The starting design is a 79-residue minibinder that lays its first strand alongside a strand of the target, a YopX domain-containing protein from Eubacteriales, and rests two helices on the neighboring surface. All structures and outcomes here are computed predictions, not laboratory measurements.

Target sequence: MKYQKKPVVIEAFQYDGDLKGTDGKYYVPGWAVEAYEKGIMHYGALKLDDPPCELFIDTLEGTHHVSVGDYVIKGIKGELYPCKPDIFEDSYEPVNRHFPARRKESMDKSKDKFLTFCNECGWEEKTIGLPYHFCPKCGHVNIGFIHLKNVRDDKTKRMHK

Starting design: QIYVEASVNVYKNKKTGKVEIEYNIRSNDKELYEEYKEIMKLSKKEAMKFYKSYGGKISPKQLGRYFFRSIYKYIRKLQ

Predicted starting complex, target first:
Amino acid sequence: MKYQKKPVVIEAFQYDGDLKGTDGKYYVPGWAVEAYEKGIMHYGALKLDDPPCELFIDTLEGTHHVSVGDYVIKGIKGELYPCKPDIFEDSYEPVNRHFPARRKESMDKSKDKFLTFCNECGWEEKTIGLPYHFCPKCGHVNIGFIHLKNVRDDKTKRMHK
Amino acid sequence: QIYVEASVNVYKNKKTGKVEIEYNIRSNDKELYEEYKEIMKLSKKEAMKFYKSYGGKISPKQLGRYFFRSIYKYIRKLQ
Repeated sequence: MKYQKKPVVIEAFQYDGDLKGTDGKYYVPGWAVEAYEKGIMHYGALKLDDPPCELFIDTLEGTHHVSVGDYVIKGIKGELYPCKPDIFEDSYEPVNRHFPARRKESMDKSKDKFLTFCNECGWEEKTIGLPYHFCPKCGHVNIGFIHLKNVRDDKTKRMHK
Repeated sequence: QIYVEASVNVYKNKKTGKVEIEYNIRSNDKELYEEYKEIMKLSKKEAMKFYKSYGGKISPKQLGRYFFRSIYKYIRKLQ
């Protein structure tokens, strides 16, 4: 007998390596903050003697490591689990198909475009944000970046809005 | 044309065994230079606090991960 799983809507966020800013305020969804405060999500070590700087999620089936770039998914029963970005992007889509225009508007207002480059080997890539903390070609943590798109003065942003 | 450029080098000092963060900022605009200088200063302070809290057993890549995430979060707050 073949079965088809019912479609479901879930919530998720992409883990960028932190849950809160340096000002101490969270910028992840409230359900993720709750999980962190309850210890369901927690920092720990990948290997014996490593510092506890890696994010983990505890489930009934075990503790799962969350890598930077992974999505943290809140399932339909409220369970949390990580998902690799390529798998997530192949498996899920935004529920609002009308928002290509809002996505364009957000992209047009984005100040997060950079030219990111390696000072060791000369690799470079135009990036959104700063996804590389090391060179993908040579592995050195010797990274430069230039903020693109006329970041002339942050005060200009306020005046033109 | 106004621009700002930053460079970050995180490495293990062979003499001390400690992982160190070095950065440099270039800009043709003094206000942007000072803003990015403050971002780097704050971000290095946070990263080094994290480094010390784990007895200095953090690799350049691990420390760089924290440093770059902090840099980017501060950059977003300049908006």

Binder residues Val4, Ala6, Val8 and Val10 form backbone hydrogen bonds with target His147, Phe145, Ile143 and Val141, respectively. The binder's first helix reaches target Phe145 and His147, while its second crosses hydrophobic side chains, including target Leu130 and Phe134, and forms salt bridges with target Asp16 and Glu54. This design is the initial running best, and each candidate is built from the running best and compared with it.

The first candidate is Tyr3→Phe/Glu35→Trp, in the binder's first strand and first helix. Neither original residue has a steady target contact. The pair is predicted to bind much worse, and no reliable pose emerges. Losing a hydroxyl or adding a bulky indole may disturb the binder's own fold, but the two effects cannot be separated.

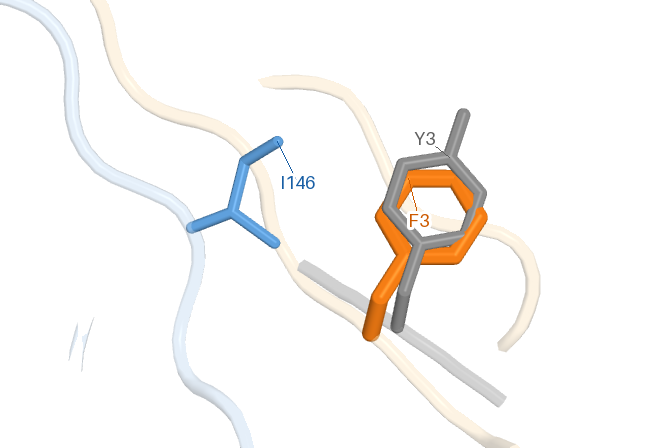
Tyr3→Phe is overlaid on the earlier pose near target Ile146, with the old side chain gray, the new one orange and the target blue. Here and below, any dashes link polar atoms that lie close in one sampled model; the text follows the consensus of the predictions, so the two can differ.

Tyr36→Lys replaces a first-helix residue that hydrogen-bonds to target His147. This candidate scores far below the running best and cannot be placed on the target with confidence. A flexible, charged lysine is probably a poor stand-in for a rigid ring that holds its hydroxyl toward the histidine.

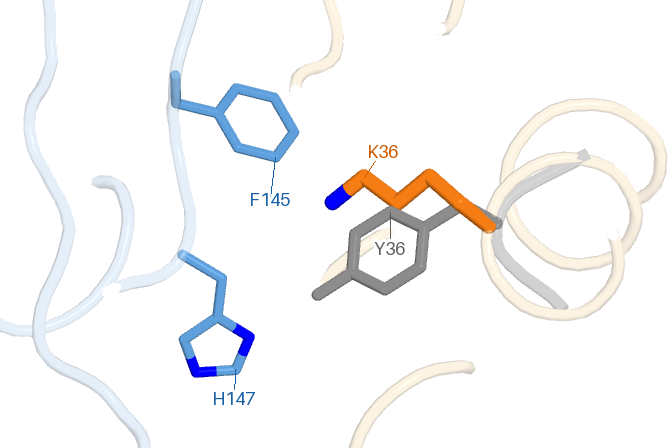
Tyr36→Lys is overlaid on the earlier pose beside target Phe145 and His147.

In the second helix, Ile71→Leu reshapes a side chain that lies against target Phe145. The substitution is predicted to boost binding and joins the running best. Leucine keeps the contact, and binder Tyr36 now reaches Phe145 too, although binder Lys61, Phe68 and Ile75 each give up an interaction. The contacts alone do not explain the gain, but leucine's greater preference for helices may contribute.

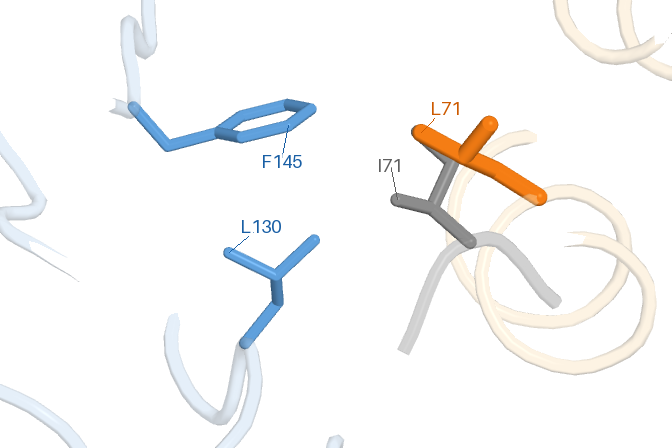
Ile71→Leu is shown with target Leu130 and Phe145.

Phe50→Glu puts a charge where the binder's first helix rests on target Cys53. The candidate is predicted to bind worse. Glutamate finds no stable partner and the pose shifts, with binder Gln79 gaining a hydrogen bond to target Asp112 while binder Glu5 leaves target Phe117. A carboxylate probably cannot replace the ring's nonpolar contact.

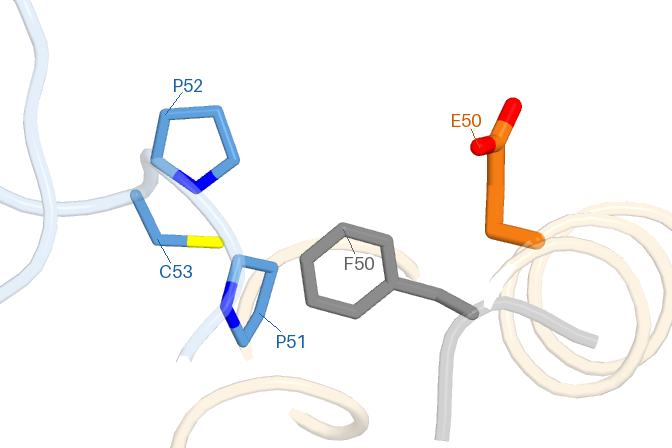
Phe50→Glu is shown with target Pro51, Pro52 and Cys53.

Pro60→Phe/Tyr72→Thr alters two second-helix positions. The proline only grazes target Val141, whereas the tyrosine hydrogen-bonds to target Asp112 and lies against Phe114, Gly129 and Leu130. Together they score far below the running best. Phe60 settles on Val141, but Thr72 hardly reaches Leu130, and the binder shifts. Lost reach at position 72 is a plausible cause, though neither substitution is tested alone.

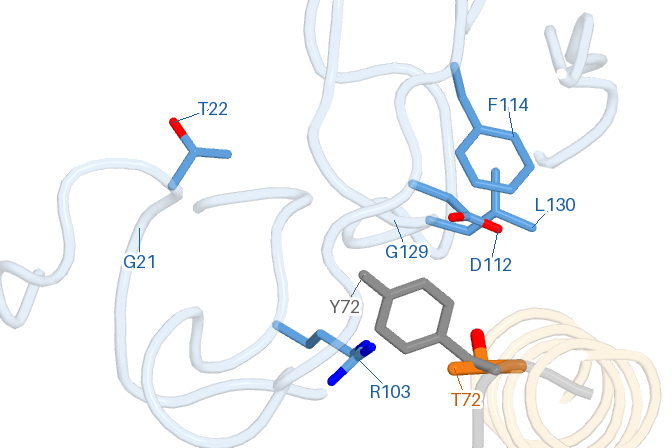
Tyr72→Thr is shown among target residues including Asp112, Phe114, Gly129 and Leu130.

Lys61→Glu reverses the charge of a second-helix residue that lies across target Phe134, Gly139 and Val141. Predicted binding is greatly diminished. Glutamate merely brushes Phe134 and Val141. Lysine's long hydrocarbon stem likely serves as a hydrophobic contact here, while the shorter glutamate brings its charge too near a nonpolar patch.

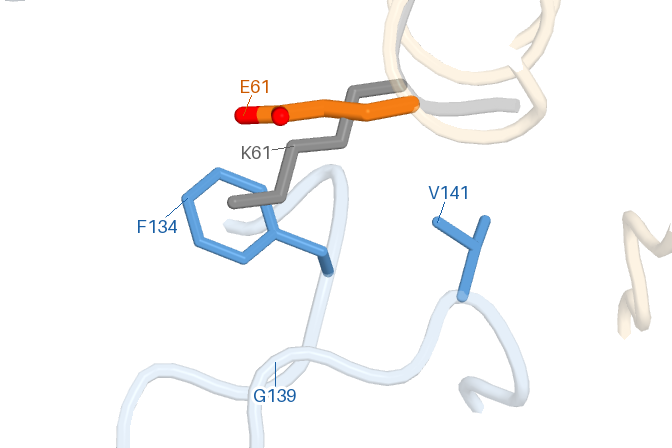
Lys61→Glu is shown with target Phe134, Gly139 and Val141.

Next comes Pro60→Trp/Arg69→Ile, in the same helix. In the running best, the proline skims target Val141 and the arginine leans on target Asp18. This combination is predicted to bind worse. In a shifted pose, Trp60 meets target His140 and Val141, Ile69 meets target His133, and binder Ser7 loses its hydrogen bond to target Asn119. The cost could lie in removing a positive charge near an aspartate, or in losing proline's backbone constraint.

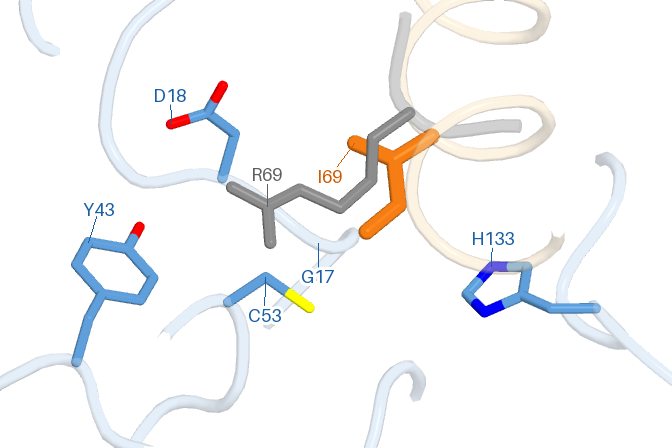
Arg69→Ile is shown with target residues including Gly17, Asp18 and His133.

Arg69→Tyr/Leu71→Phe places aromatic rings where the binder touches target Asp18 and Phe145, respectively. The candidate scores far below the running best, and its pose is uncertain. Arginine may again be missed, or phenylalanine may crowd a space that suits leucine, but there are no dependable contacts to decide between these explanations.

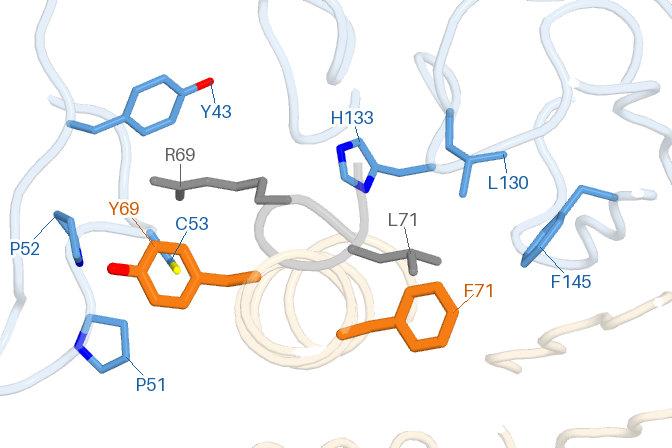
Arg69→Tyr/Leu71→Phe is shown with target residues including Leu130, His133 and Phe145.

Leu32→Phe/Lys77→Glu changes one residue in each helix, neither in steady contact with the target. The pair is predicted to bind better, and both substitutions are carried forward. Phe32 rests on target His147 and Lys149, and Glu77 hydrogen-bonds to target Thr22. At the binder's amino terminus, Gln1 contacts target Leu148 and Lys149, while Ile2 pairs its backbone with Lys149. The gain probably reflects this wider interface, though neither substitution can be credited alone.

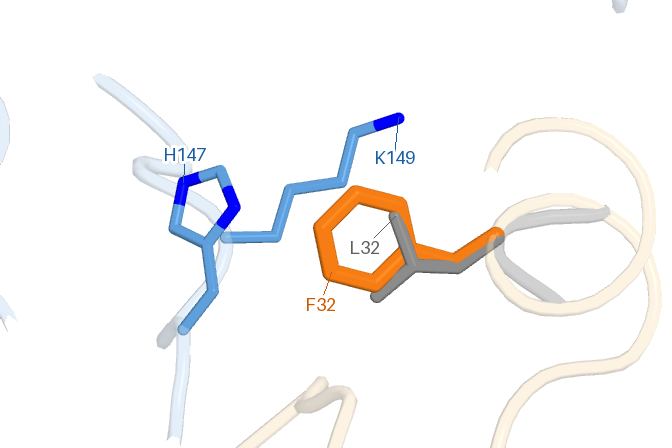
Leu32→Phe is shown beside target His147 and Lys149, with the old binder overlaid on the new pose.

On the binder's first strand, Asn9→Glu replaces a neutral residue that touches target Asn142. The substitution is predicted to diminish binding sharply. Glutamate keeps that contact but sits close to target Glu120, and binder Gln1 loses its hydrogen bond to target Lys149. Repulsion between the two carboxylates is the likely cause.

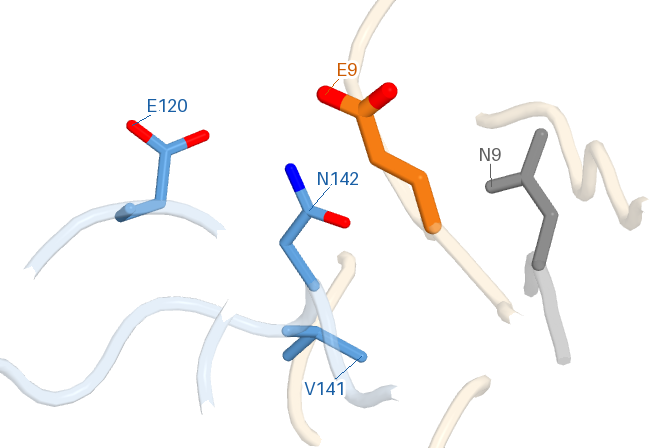
Asn9→Glu is shown with target Glu120, Val141 and Asn142.

Glu5→Leu/Tyr72→Arg involves a strand residue lying on target Phe117 and Ile146 and a helix residue now lying on target Gly129 and Leu130. The candidate scores above the running best and replaces it. Leu5 keeps the same hydrophobic partners, which should suit it better than they suit a charge. Arg72 contacts target Asp16, Val68 and Leu130 and hydrogen-bonds to the Leu130 backbone, offering a reach that threonine lacks. Binder Leu71 and Ile75 also meet Leu130, and binder Arg76 forms a salt bridge with Asp16, although binder Ser7 and Lys61 each lose a contact. Either substitution, or both, may supply the gain.

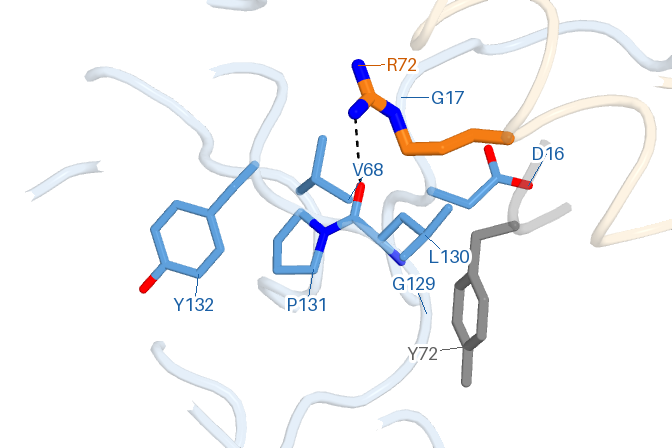
Tyr72→Arg is shown with target residues including Asp16, Val68 and Leu130.

In Tyr66→Phe/Lys73→Asn, both in the second helix, the original tyrosine touches target Pro51 and Cys53, and the lysine forms a salt bridge with target Asp18. The candidate scores about level with the running best, which stays in place. Phe66 has no steady contact, and Asn73 only brushes target Gly21. The lost interactions may be worth little, as is common for exposed salt bridges, but the contacts do not settle the matter.

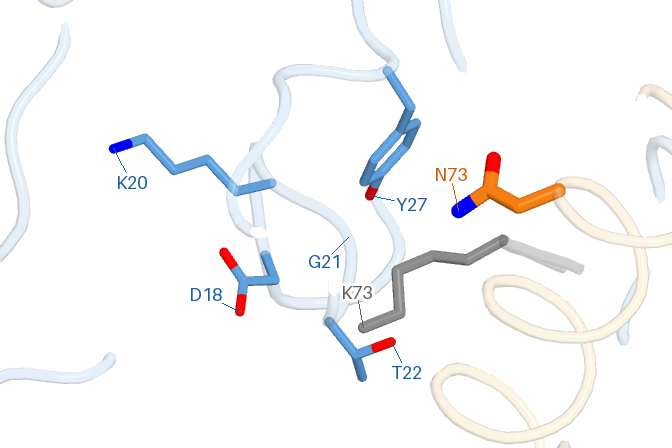
Lys73→Asn is shown with target residues including Asp18 and Gly21.

Phe68→Val shrinks a second-helix residue that spans target Leu130, His133 and Ile143. The result is predicted to bind worse. Valine retains only His133, while binder Arg65 loses its salt bridge to target Glu54 and binder Leu71 leaves Leu130. The large ring probably fills a hydrophobic hollow and steadies its neighbors.

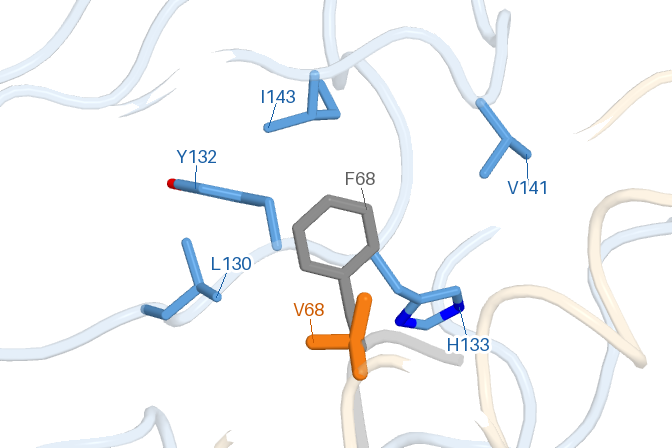
Phe68→Val is shown with target residues including Leu130, His133 and Ile143.

Phe68→Ile/Ile75→Leu changes the same ring along with a binder residue that rests on target Phe114 and Leu130. This candidate falls far below the running best. Leu75 keeps its partners and adds target Pro131, but Ile68, like valine, reaches only His133, and binder Leu5, Met40 and Lys61 all lose hydrophobic contacts. This fits a need for the ring at position 68, although Leu75 may share responsibility.

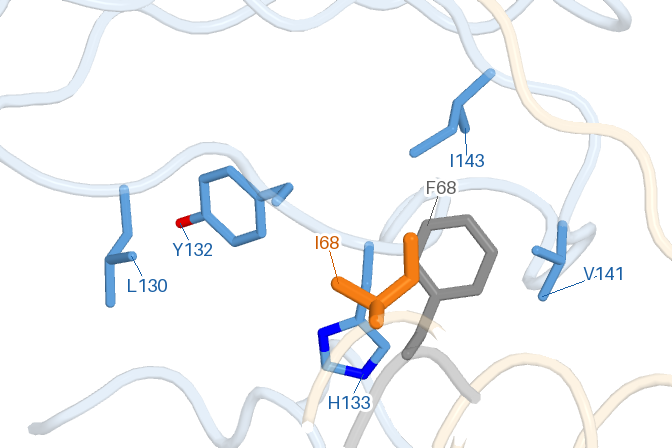
Phe68→Ile is shown with target residues including Leu130, His133 and Ile143.

At the binder's carboxyl terminus, Leu78→Thr/Gln79→Tyr replaces a leucine that grazes target Met159 and a glutamine that hydrogen-bonds to the backbone of target Asp112. The pair is predicted to diminish binding. Thr78 has no lasting contact, Tyr79 lies on target His147 and Lys149 instead of Asp112, and binder Phe68 loses target Leu130. The helix end may have lost an anchor, or threonine may weaken its last turn.

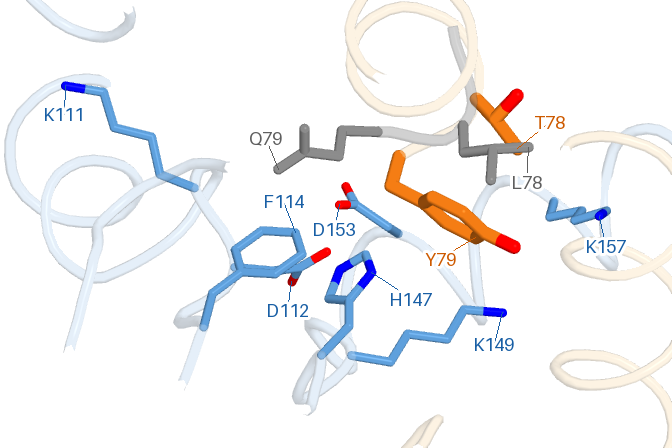
Leu78→Thr/Gln79→Tyr is shown with target residues including Asp112, His147 and Lys149.

Val10→Ile/Pro60→Met enlarges two binder residues at target Val141, which the valine engages through both backbone and side chain and the proline touches lightly. The candidate is predicted to bind much worse, with no trustworthy pose. Crowding around Val141 is one possible reason. Every candidate that replaces Pro60 also fares worse, but always with a second substitution, so the proline's importance remains uncertain.

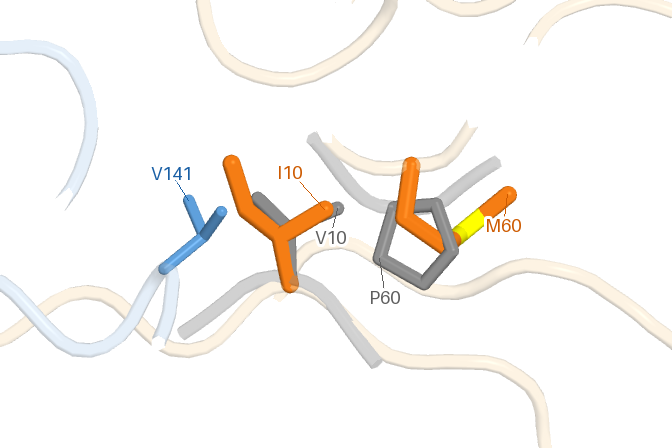
Val10→Ile/Pro60→Met is overlaid on the earlier pose beside target Val141.

The best design overall carries Glu5→Leu/Leu32→Phe/Ile71→Leu/Tyr72→Arg/Lys77→Glu. It is predicted to bind far better than the starting design, with a confidently modelled interface.

Final design: QIYVLASVNVYKNKKTGKVEIEYNIRSNDKEFYEEYKEIMKLSKKEAMKFYKSYGGKISPKQLGRYFFRSLRKYIRELQ

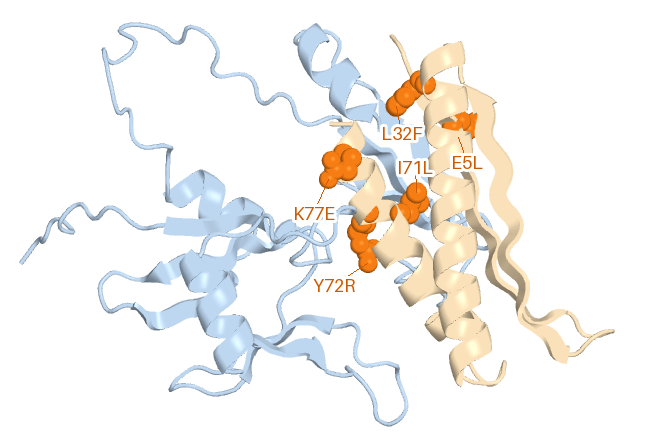
The final complex is shown with the target pale blue, the binder pale orange and the substituted side chains as orange spheres.

Against this target, the predictions favor a binder strand whose positions 2, 4, 6, 8 and 10 pair with the target backbone from Lys149 to Val141. Around that strand, the clearest preferences, drawn from single substitutions, are for tyrosine at binder position 36 beside target His147, a ring at 50, a long side chain such as lysine at 61 across target Phe134 and Val141, phenylalanine at 68 against target Leu130, His133 and Ile143, and leucine at 71 on target Phe145. Paired substitutions give less direct support to leucine at 5 on target Phe117 and Ile146, phenylalanine at 32 on target His147 and Lys149, arginine at 72 reaching toward target Asp16, and glutamate at 77 by target Thr22.

The predictions disfavor glutamate at binder position 9, near target Glu120, and at the nonpolar contacts made by positions 50 and 61. They also disfavor lysine at 36 and smaller, branched side chains at 68. Binder Pro60, Arg69 and Gln79 are prudently kept, although the evidence for each comes only from pairs, while positions 66 and 73 appear more tolerant.